The target is a hemerythrin-like domain-containing protein from an unclassified *Sulfurovum*, and the binder is a minibinder of 78 residues.

Target sequence: MLDWLLNLLGFGGENRNGYNKGLINELQKEHEQLLGKLEKIQSNMSLLNEYMIKKNIDEFKVELLSYFMKEEFKFHKYLNEFYKADGATLANIKKCEEDLKDMKKDIIAQLDKSMGEDAMFNDKVTKNINNAIYIMKSRSELQNRELVDLYKK

Starting design: SEKARKRRERREAIATLKEIILLIAELEGVEVDEDEIDEVLEDLFDTAELLGFSASTILSKNERLSRKAERLAEENAQ

Structure prediction before any mutation:
Amino acid sequence: MLDWLLNLLGFGGENRNGYNKGLINELQKEHEQLLGKLEKIQSNMSLLNEYMIKKNIDEFKVELLSYFMKEEFKFHKYLNEFYKADGATLANIKKCEEDLKDMKKDIIAQLDKSMGEDAMFNDKVTKNINNAIYIMKSRSELQNRELVDLYKK
Amino acid sequence: SEKARKRRERREAIATLKEIILLIAELEGVEVDEDEIDEVLEDLFDTAELLGFSASTILSKNERLSRKAERLAEENAQ
Repeated sequence: MLDWLLNLLGFGGENRNGYNKGLINELQKEHEQLLGKLEKIQSNMSLLNEYMIKKNIDEFKVELLSYFMKEEFKFHKYLNEFYKADGATLANIKKCEEDLKDMKKDIIAQLDKSMGEDAMFNDKVTKNINNAIYIMKSRSELQNRELVDLYKK
Repeated sequence: SEKARKRRERREAIATLKEIILLIAELEGVEVDEDEIDEVLEDLFDTAELLGFSASTILSKNERLSRKAERLAEENAQ
């Protein structure tokens, strides 16, 4: 968490709010790593007790936090500034961002559909993780289709 | 009251983290935009709250910023 926050604020000497030609590849790579971590939790489900499963989900949520912050301040904020004088494009960007924000909330809701003292705990968590993976993939596809080609210098 | 306590803890956490960030910027000679720092920190705590993290949890995960600031301050005292 420490290094990415300072980097986001420009402490590495990088352009704070400017174009970064590697950004899209970085976000896509981090997205794949996040999906892989969810899949690992599922594949280890029978080896983990309820406490450890919840702990792994909480650790995943920390990584998800840094990803969402990078997406917002390196990608979406750049697009809004770059197209601020192009009202038609900006309106499309903002509409897409609203959909992405709703999908962000849905991902988190799946991760938070906990787990109580239900005898079906592992089945419920597996279903919730599958739903989260599906929404994450759908969200990435929407972003790639609607916003990624707009990211230019 | 629980809402009031959480709001107070959040304000205190943001102020603490901002003070540390500004100190690091001063000691490293990095020019920063305080309004941008405020925006980033507000969104950080908004997103953390959405994910279910308390303000104290976010501070503890960033405790290494405090240690970095202390090391930089010691280097300048030499």

Each effect reported here rests on an interface score from a structure prediction model, so structures and outcomes alike are computed, not measured.

## Step 1: E36Q and L51I

Variant E36Q plus L51I, scored against the target: a predicted loss in affinity. Both positions are on the binder's helix 2. E36 had formed a salt bridge with the target's R16 and a hydrogen bond to its N17. Q36 kept hydrogen bonds to both but, being neutral, could not keep the salt bridge, which may explain part of the loss. I51 held the same contacts as L51, including a backbone hydrogen bond to the target's K61. The two replacements were not tested apart, and neither was carried forward.

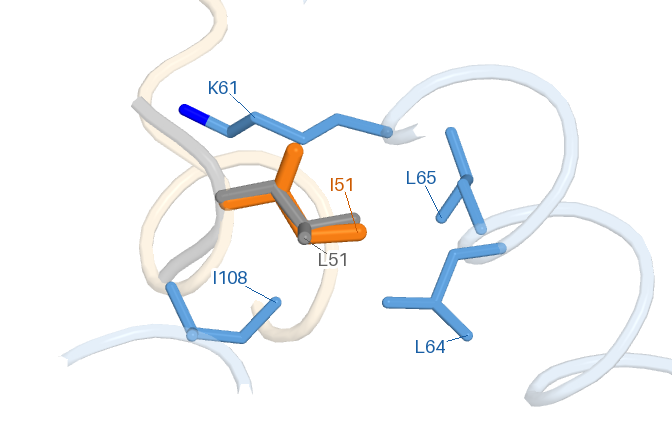
Close-up of L51I, with the old side chain in gray, the new one in orange and the target's K61, L64, L65 and I108 in blue. Only one of the repeated predictions is pictured each time, with dashes for its possible hydrogen bonds; a bond that most other predictions lack is treated as absent in the text.

## Step 2: E31D

The E31D form of the binder was predicted to grip the target just as tightly. Residue 31 is in the loop between helices 1 and 2, where the glutamate had only grazed the target's R16. The aspartate's backbone picked up a hydrogen bond to R16. Both side chains are acidic and differ little in size, so a small effect seems reasonable. The best design so far kept E31.

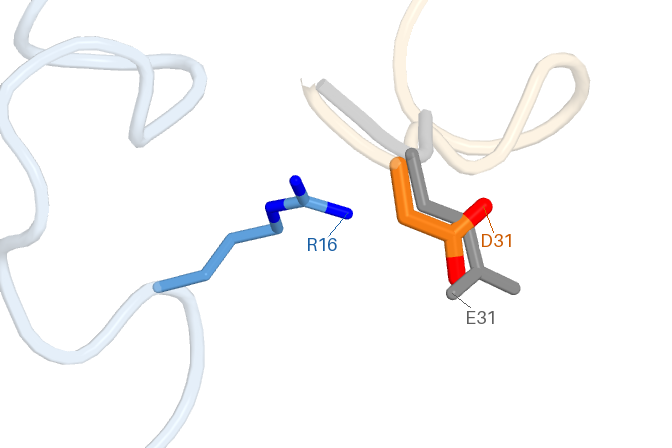
Close-up of E31D, with the target's R16.

## Step 3: K68R

K68R may have rendered the binder, relative to the best design so far, equally potent at binding the target, by the model's estimate. Residue 68 is on helix 3, and its side chain lay against the target's L6 both before and after. Lysine and arginine are both long and positively charged, which probably left little to tell them apart. K68 stayed.

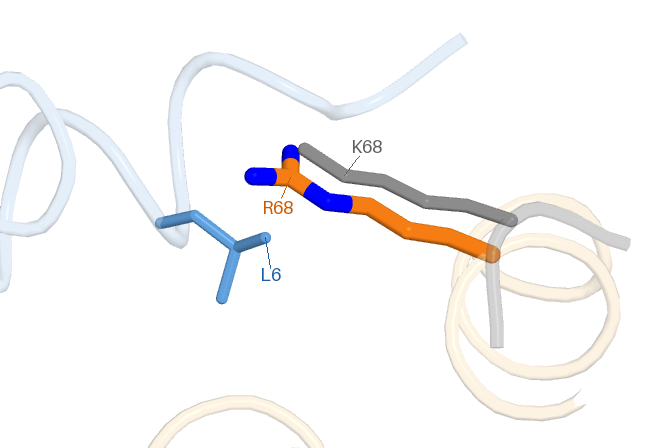
Close-up of K68R, with the target's L6.

## Step 4: D43T

Predicted affinity for the target after D43T: improved. Residue 43 is on helix 2, facing the target's M69 and F73, and the threonine touched the same two residues as the aspartate had. The contacts therefore don't show the difference, but the chemistry suggests one: a negative charge gains little beside a methionine and a phenylalanine, while threonine is neutral and carries a methyl group. D43T was carried forward into the best design so far.

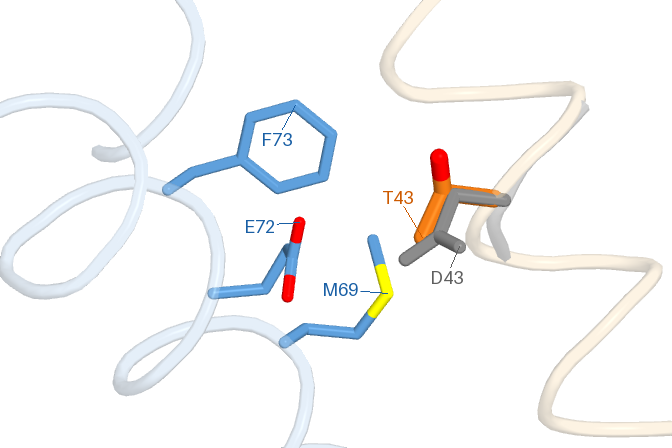
Close-up of D43T, with the target's M69, E72 and F73.

## Step 5: A48R and F53E

Tried A48R with F53E; binding to the target dropped sharply, per model. F53, at the start of helix 3, had rested on the target's K61 and V62, whereas E53 found no steady partner. R48, on helix 2, gained contact with the target's L65. The whole pose also moved: I21 left the target's L9 and F11 for W4, L5 and L8, and I24 lost F11. Swapping a greasy ring for a charged side chain probably hurt, though the pair can't be separated. Both were dropped.

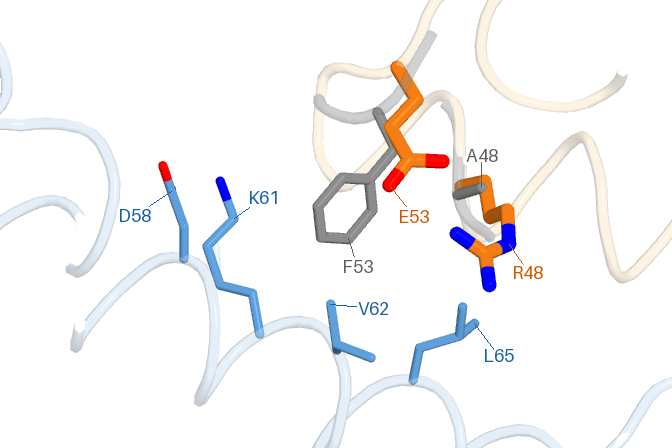
Close-up of F53E and A48R, with the target's D58, K61, V62 and L65.

## Step 6: E39D

Variant E39D, scored against the target: no predicted change in affinity. E39, on helix 2, touched the target's F73 and formed a salt bridge with its K77. The aspartate did both as well. With the negative charge preserved, the shorter side chain seems to have cost nothing noticeable. E39 remained in place.

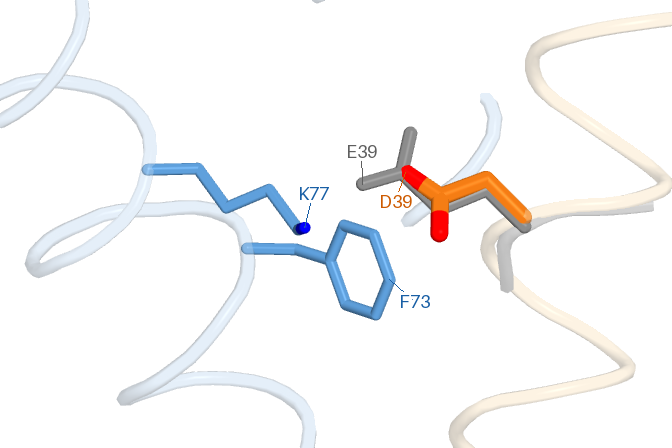
Close-up of E39D, with the target's F73 and K77.

## Step 7: L50M

The L50M form of the binder was expected to grip the target just as tightly. L50, near the end of helix 2, sat against the target's K104, K105 and I108. The methionine let go of K105 but held the other two, while E36 gained a contact with the target's R16. Leucine and methionine are both nonpolar and similar in size, a likely reason for the even result. L50 was kept.

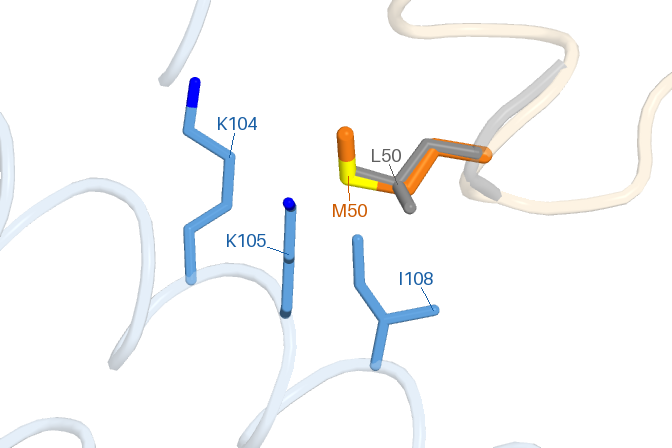
Close-up of L50M, with the target's K104, K105 and I108.

## Step 8: R64M

R64M may have rendered the binder, relative to the best design so far, equally potent at binding the target, according to the prediction. R64, on helix 3, had been only loosely near the target's M1 and L2. M64 settled more firmly against L2, a sensible pairing of nonpolar side chains, yet the extra contact brought no visible benefit. R64 stayed.

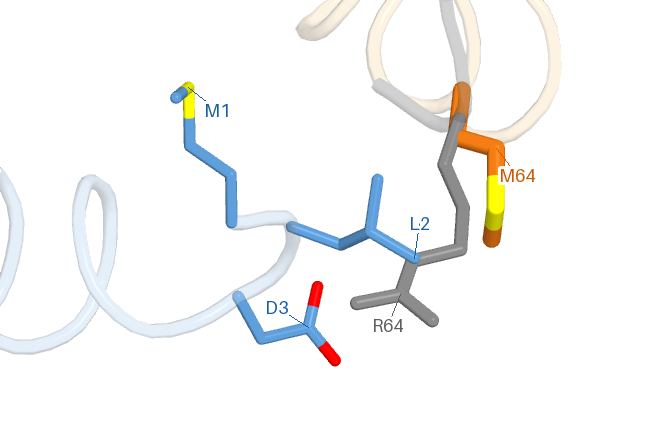
Close-up of R64M, with the target's M1, L2 and D3.

## Step 9: L44K

Predicted affinity for the target after L44K: greatly reduced. L44, on helix 2, was nestled among the target's L5, L65 and M69. With lysine there, the model no longer placed the binder with confidence, so no new contacts can be described. This was a single replacement, so the loss belongs to it, and the likely reason is a positive charge forced into an oily setting. L44 was retained.

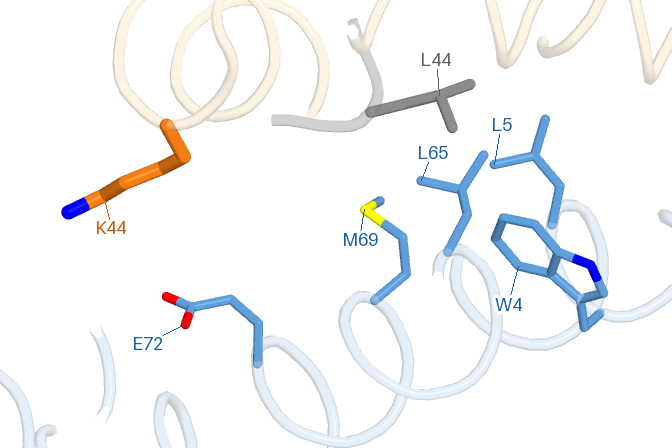
Close-up of L44K, with the variant laid onto the earlier design's pose, and the target's W4, L5, L65, M69 and E72.

## Step 10: N62M

Tried N62M; binding to the target held steady, per model. N62, on helix 3, had made only faint contact with the target's L2 and L5. M62 reached the target's M1 and L5 more fully. Nonpolar contact was added, but apparently at a place where it counted for little. N62 stayed.

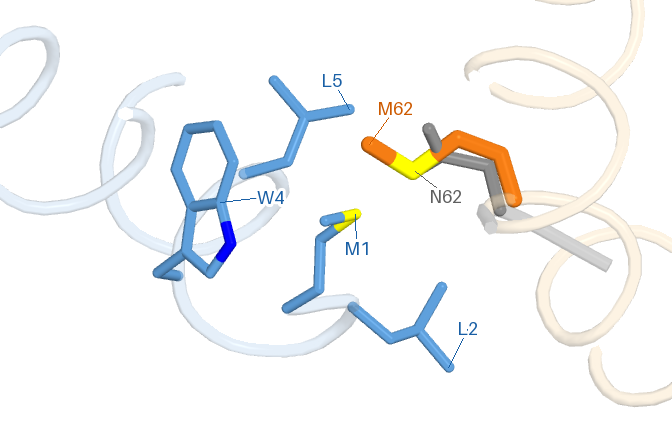
Close-up of N62M, with the target's M1, L2, W4 and L5.

## Step 11: E28R and L51Y

Variant E28R plus L51Y, scored against the target: a large predicted loss in affinity. E28, on helix 1, had merely brushed the target's F11. L51, on helix 2, lay against the target's K61, L65 and I108 and made a backbone hydrogen bond to K61. The model could not settle on a pose for the variant. Tyrosine's extra bulk in the well-filled spot at 51 is one plausible cause, but the pair was not split. Neither was adopted.

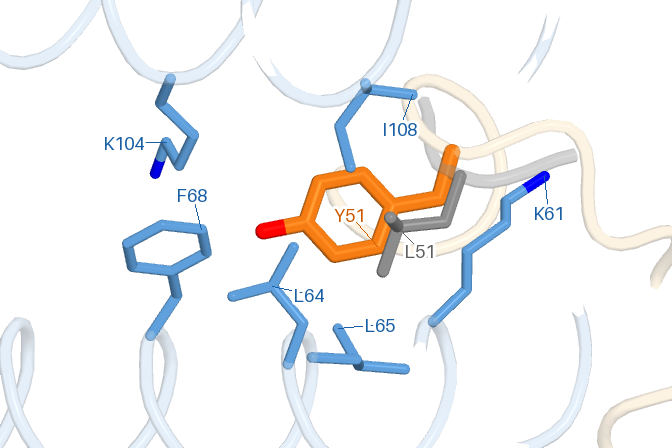
Close-up of L51Y, with the target's K61, L64, L65, F68, K104 and I108.

## Step 12: E28W and I37Y

The E28W and I37Y form of the binder was predicted to grip the target less tightly. W28, on helix 1, now touched the target's L6 and F11. Y37, on helix 2, kept the old contact with L9 and added F11. In exchange, V32 lost F11 and K68 lost L6. Two large aromatics may have pushed neighbors aside, though which one mattered more is unknown. Both were set aside.

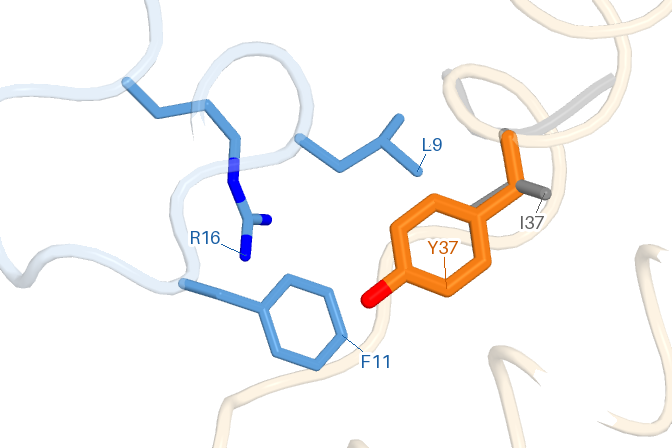
Close-up of I37Y, with the target's L9, F11 and R16.

## Step 13: F53L and K61L

F53L with K61L may have rendered the binder, relative to the best design so far, more potent at binding the target, the model suggests. Both are on helix 3. L53 kept the target's K61 and V62 and added L65. L61 exchanged the target's M1 and V62 for L9, a nonpolar match that lysine's charge suits less well. The pose moved much as in step 5, with I21 now on the target's W4, L5 and L8, so that shift alone cannot explain either outcome. The gain belongs to the pair, and both replacements were carried forward with D43T.

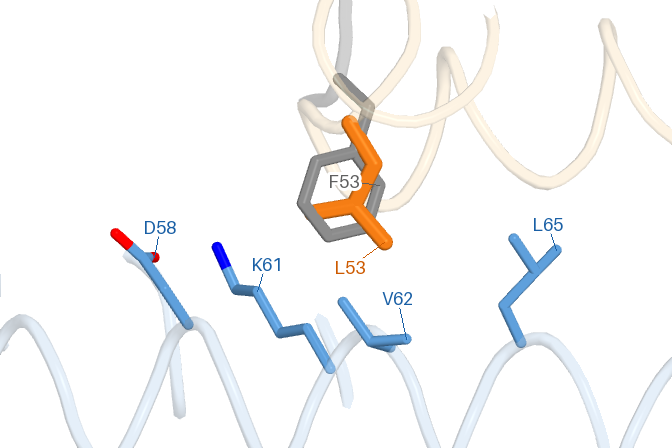
Close-up of F53L, with the target's D58, K61, V62 and L65.

## Step 14: I24F and A48L

Predicted affinity for the target after I24F and A48L: greatly reduced. F24, on helix 1, touched the target's W4 and L8, just as I24 had. L48, on helix 2, gained the target's L65. Elsewhere, R64's side chain lost its hydrogen bond to the backbone of the target's L8, and K68 lost contact with L8. Added bulk at two positions may have disturbed the fit, but the step can't say which was to blame. I24 and A48 stayed.

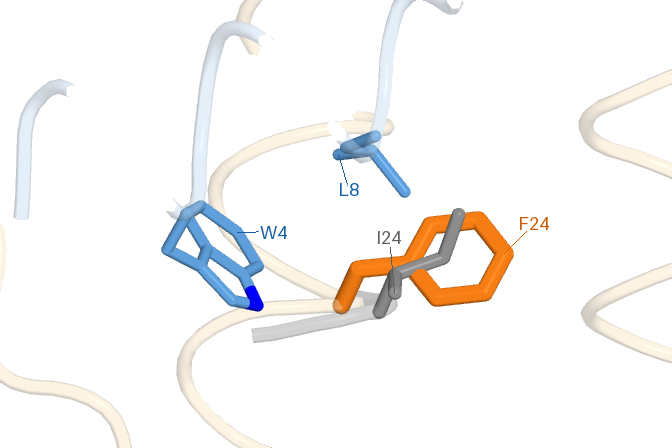
Close-up of I24F, with the target's W4 and L8.

## Step 15: A25L and E28I

Tried A25L with E28I; binding to the target fell steeply, per model. Both are on helix 1. A25 had touched the target's W4, and E28 had made a hydrogen bond to it. L25 moved to L8, and I28 barely met the target. The pose shifted, costing I21 its contacts with W4 and L8, while V32, I37 and V40 gained L9. Isoleucine's side chain cannot hydrogen-bond, which may be part of the loss, though the two effects are tangled. Neither was kept.

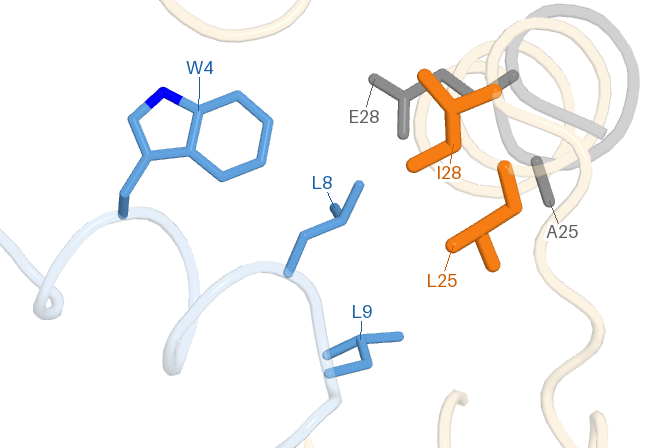
Close-up of A25L and E28I, with the target's W4, L8 and L9.

## Step 16: E39M and A48Y

Variant E39M plus A48Y, scored against the target: no predicted change in affinity. M39 gave up the salt bridge with the target's K77 but still rested on K77 and F73. Y48 stayed at the margin of the target's L65, as A48 had, and L51 gained L64. Nonpolar contact at 39 may have made up for the missing charge pair. The best design so far was left alone.

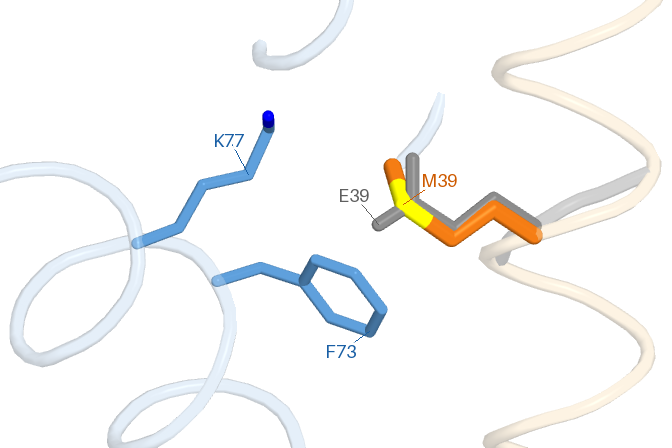
Close-up of E39M, with the target's F73 and K77.

## Step 17: I21F

The I21F form of the binder was predicted to grip the target far less tightly. I21, on helix 1, had been in contact with the target's W4, L5 and L8. F21 kept only L5 of these, adding L6, L9 and F11, and V40 lost its contact with L5. More partners did not mean a better prediction; the larger, flat ring probably fits this spot poorly. I21 stayed.

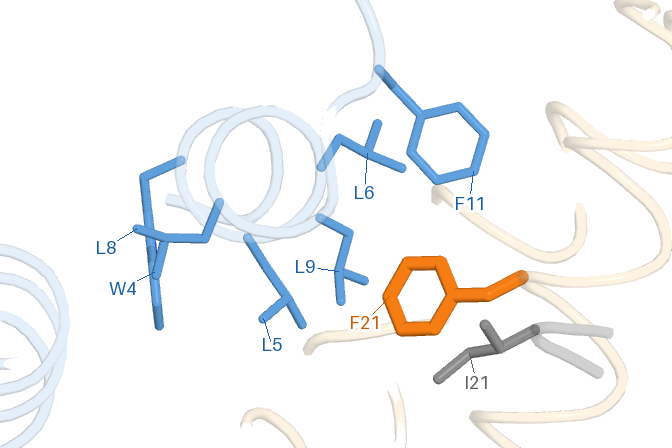
Close-up of I21F, with the target's W4, L5, L6, L8, L9 and F11.

## Step 18: L50F

L50F may have rendered the binder, relative to the best design so far, less potent at binding the target, by the model's reckoning. F50 kept the target's K105 and I108 but lost K104. Methionine had been tolerated here in step 7 despite losing a lysine contact too, so the stiff bulk of the ring is a likelier problem than the missing contact. L50 was kept.

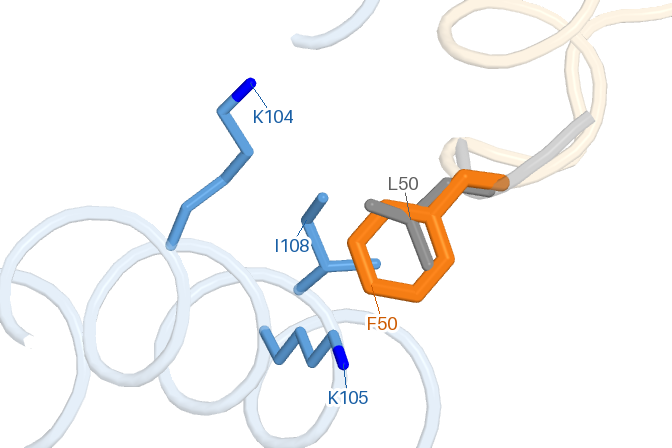
Close-up of L50F, with the target's K104, K105 and I108.

## Step 19: L50M and L53F

Predicted affinity for the target after L50M and L53F: reduced. M50 again lost the target's K105 while holding K104 and I108. F53 touched the same K61, V62 and L65 as L53, so the contacts there don't explain the drop. Since L50M alone had been neutral in an earlier background, suspicion falls on the bulkier ring at 53, but only tentatively. Neither was adopted.

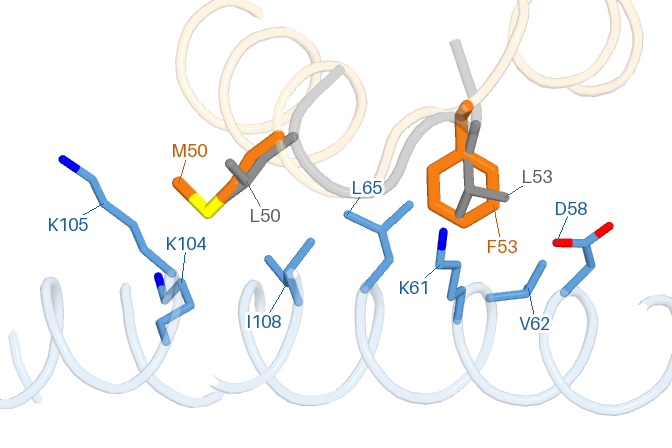
Close-up of L53F and L50M, with the target's D58, K61, V62, L65, K104, K105 and I108.

## The final design

The best design overall was the one from step 13, carrying D43T, F53L and K61L. Its predicted binding was far better than the starting design's, and the model placed its interface with confidence.

Final design: SEKARKRRERREAIATLKEIILLIAELEGVEVDEDEIDEVLETLFDTAELLGLSASTILSLNERLSRKAERLAEENAQ

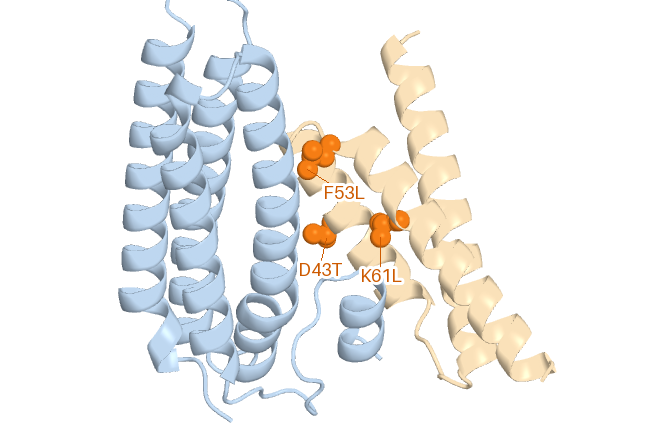
The whole final complex, with the target in pale blue, the binder in pale orange and the side chains that differ from the start as orange spheres.

## What this target wants from a binder

The predictions favor a nonpolar core of well-fitted, mostly branched side chains. On helix 1, I21 and I24 meet the target's W4 and L8. Isoleucine is favored at 21, where phenylalanine alone was costly. On helix 2, L44 sits among the target's F11, L65 and M69 and should stay nonpolar, since lysine there undid the predicted pose. Leucine or methionine suits 50, while phenylalanine does not. L51 seems best left as leucine, although both of its replacements were tested alongside others.

On helix 3, leucines at 53 and 61 were favored as a pair. Glutamate at 53 looks like a poor choice and phenylalanine a weaker one, both with the doubt that comes from paired replacements. At 43, a small, neutral threonine was favored over aspartate.

Polar contacts play a supporting role. E28's hydrogen bond to the target's W4 seems worth keeping, though it was never tested alone. The salt bridge from E39 to the target's K77 looks optional, since methionine was tolerated alongside A48Y. Positions 31, 62 and 68 accepted the single replacements tried. So did 64, but before the pose shifted; R64 now hydrogen-bonds to the backbone of the target's L8 and L9, so that tolerance may no longer hold.

Above all, the predictions warn against charge in the nonpolar core, bulky rings where a branched side chain already fits, and counting contacts as if each one added affinity.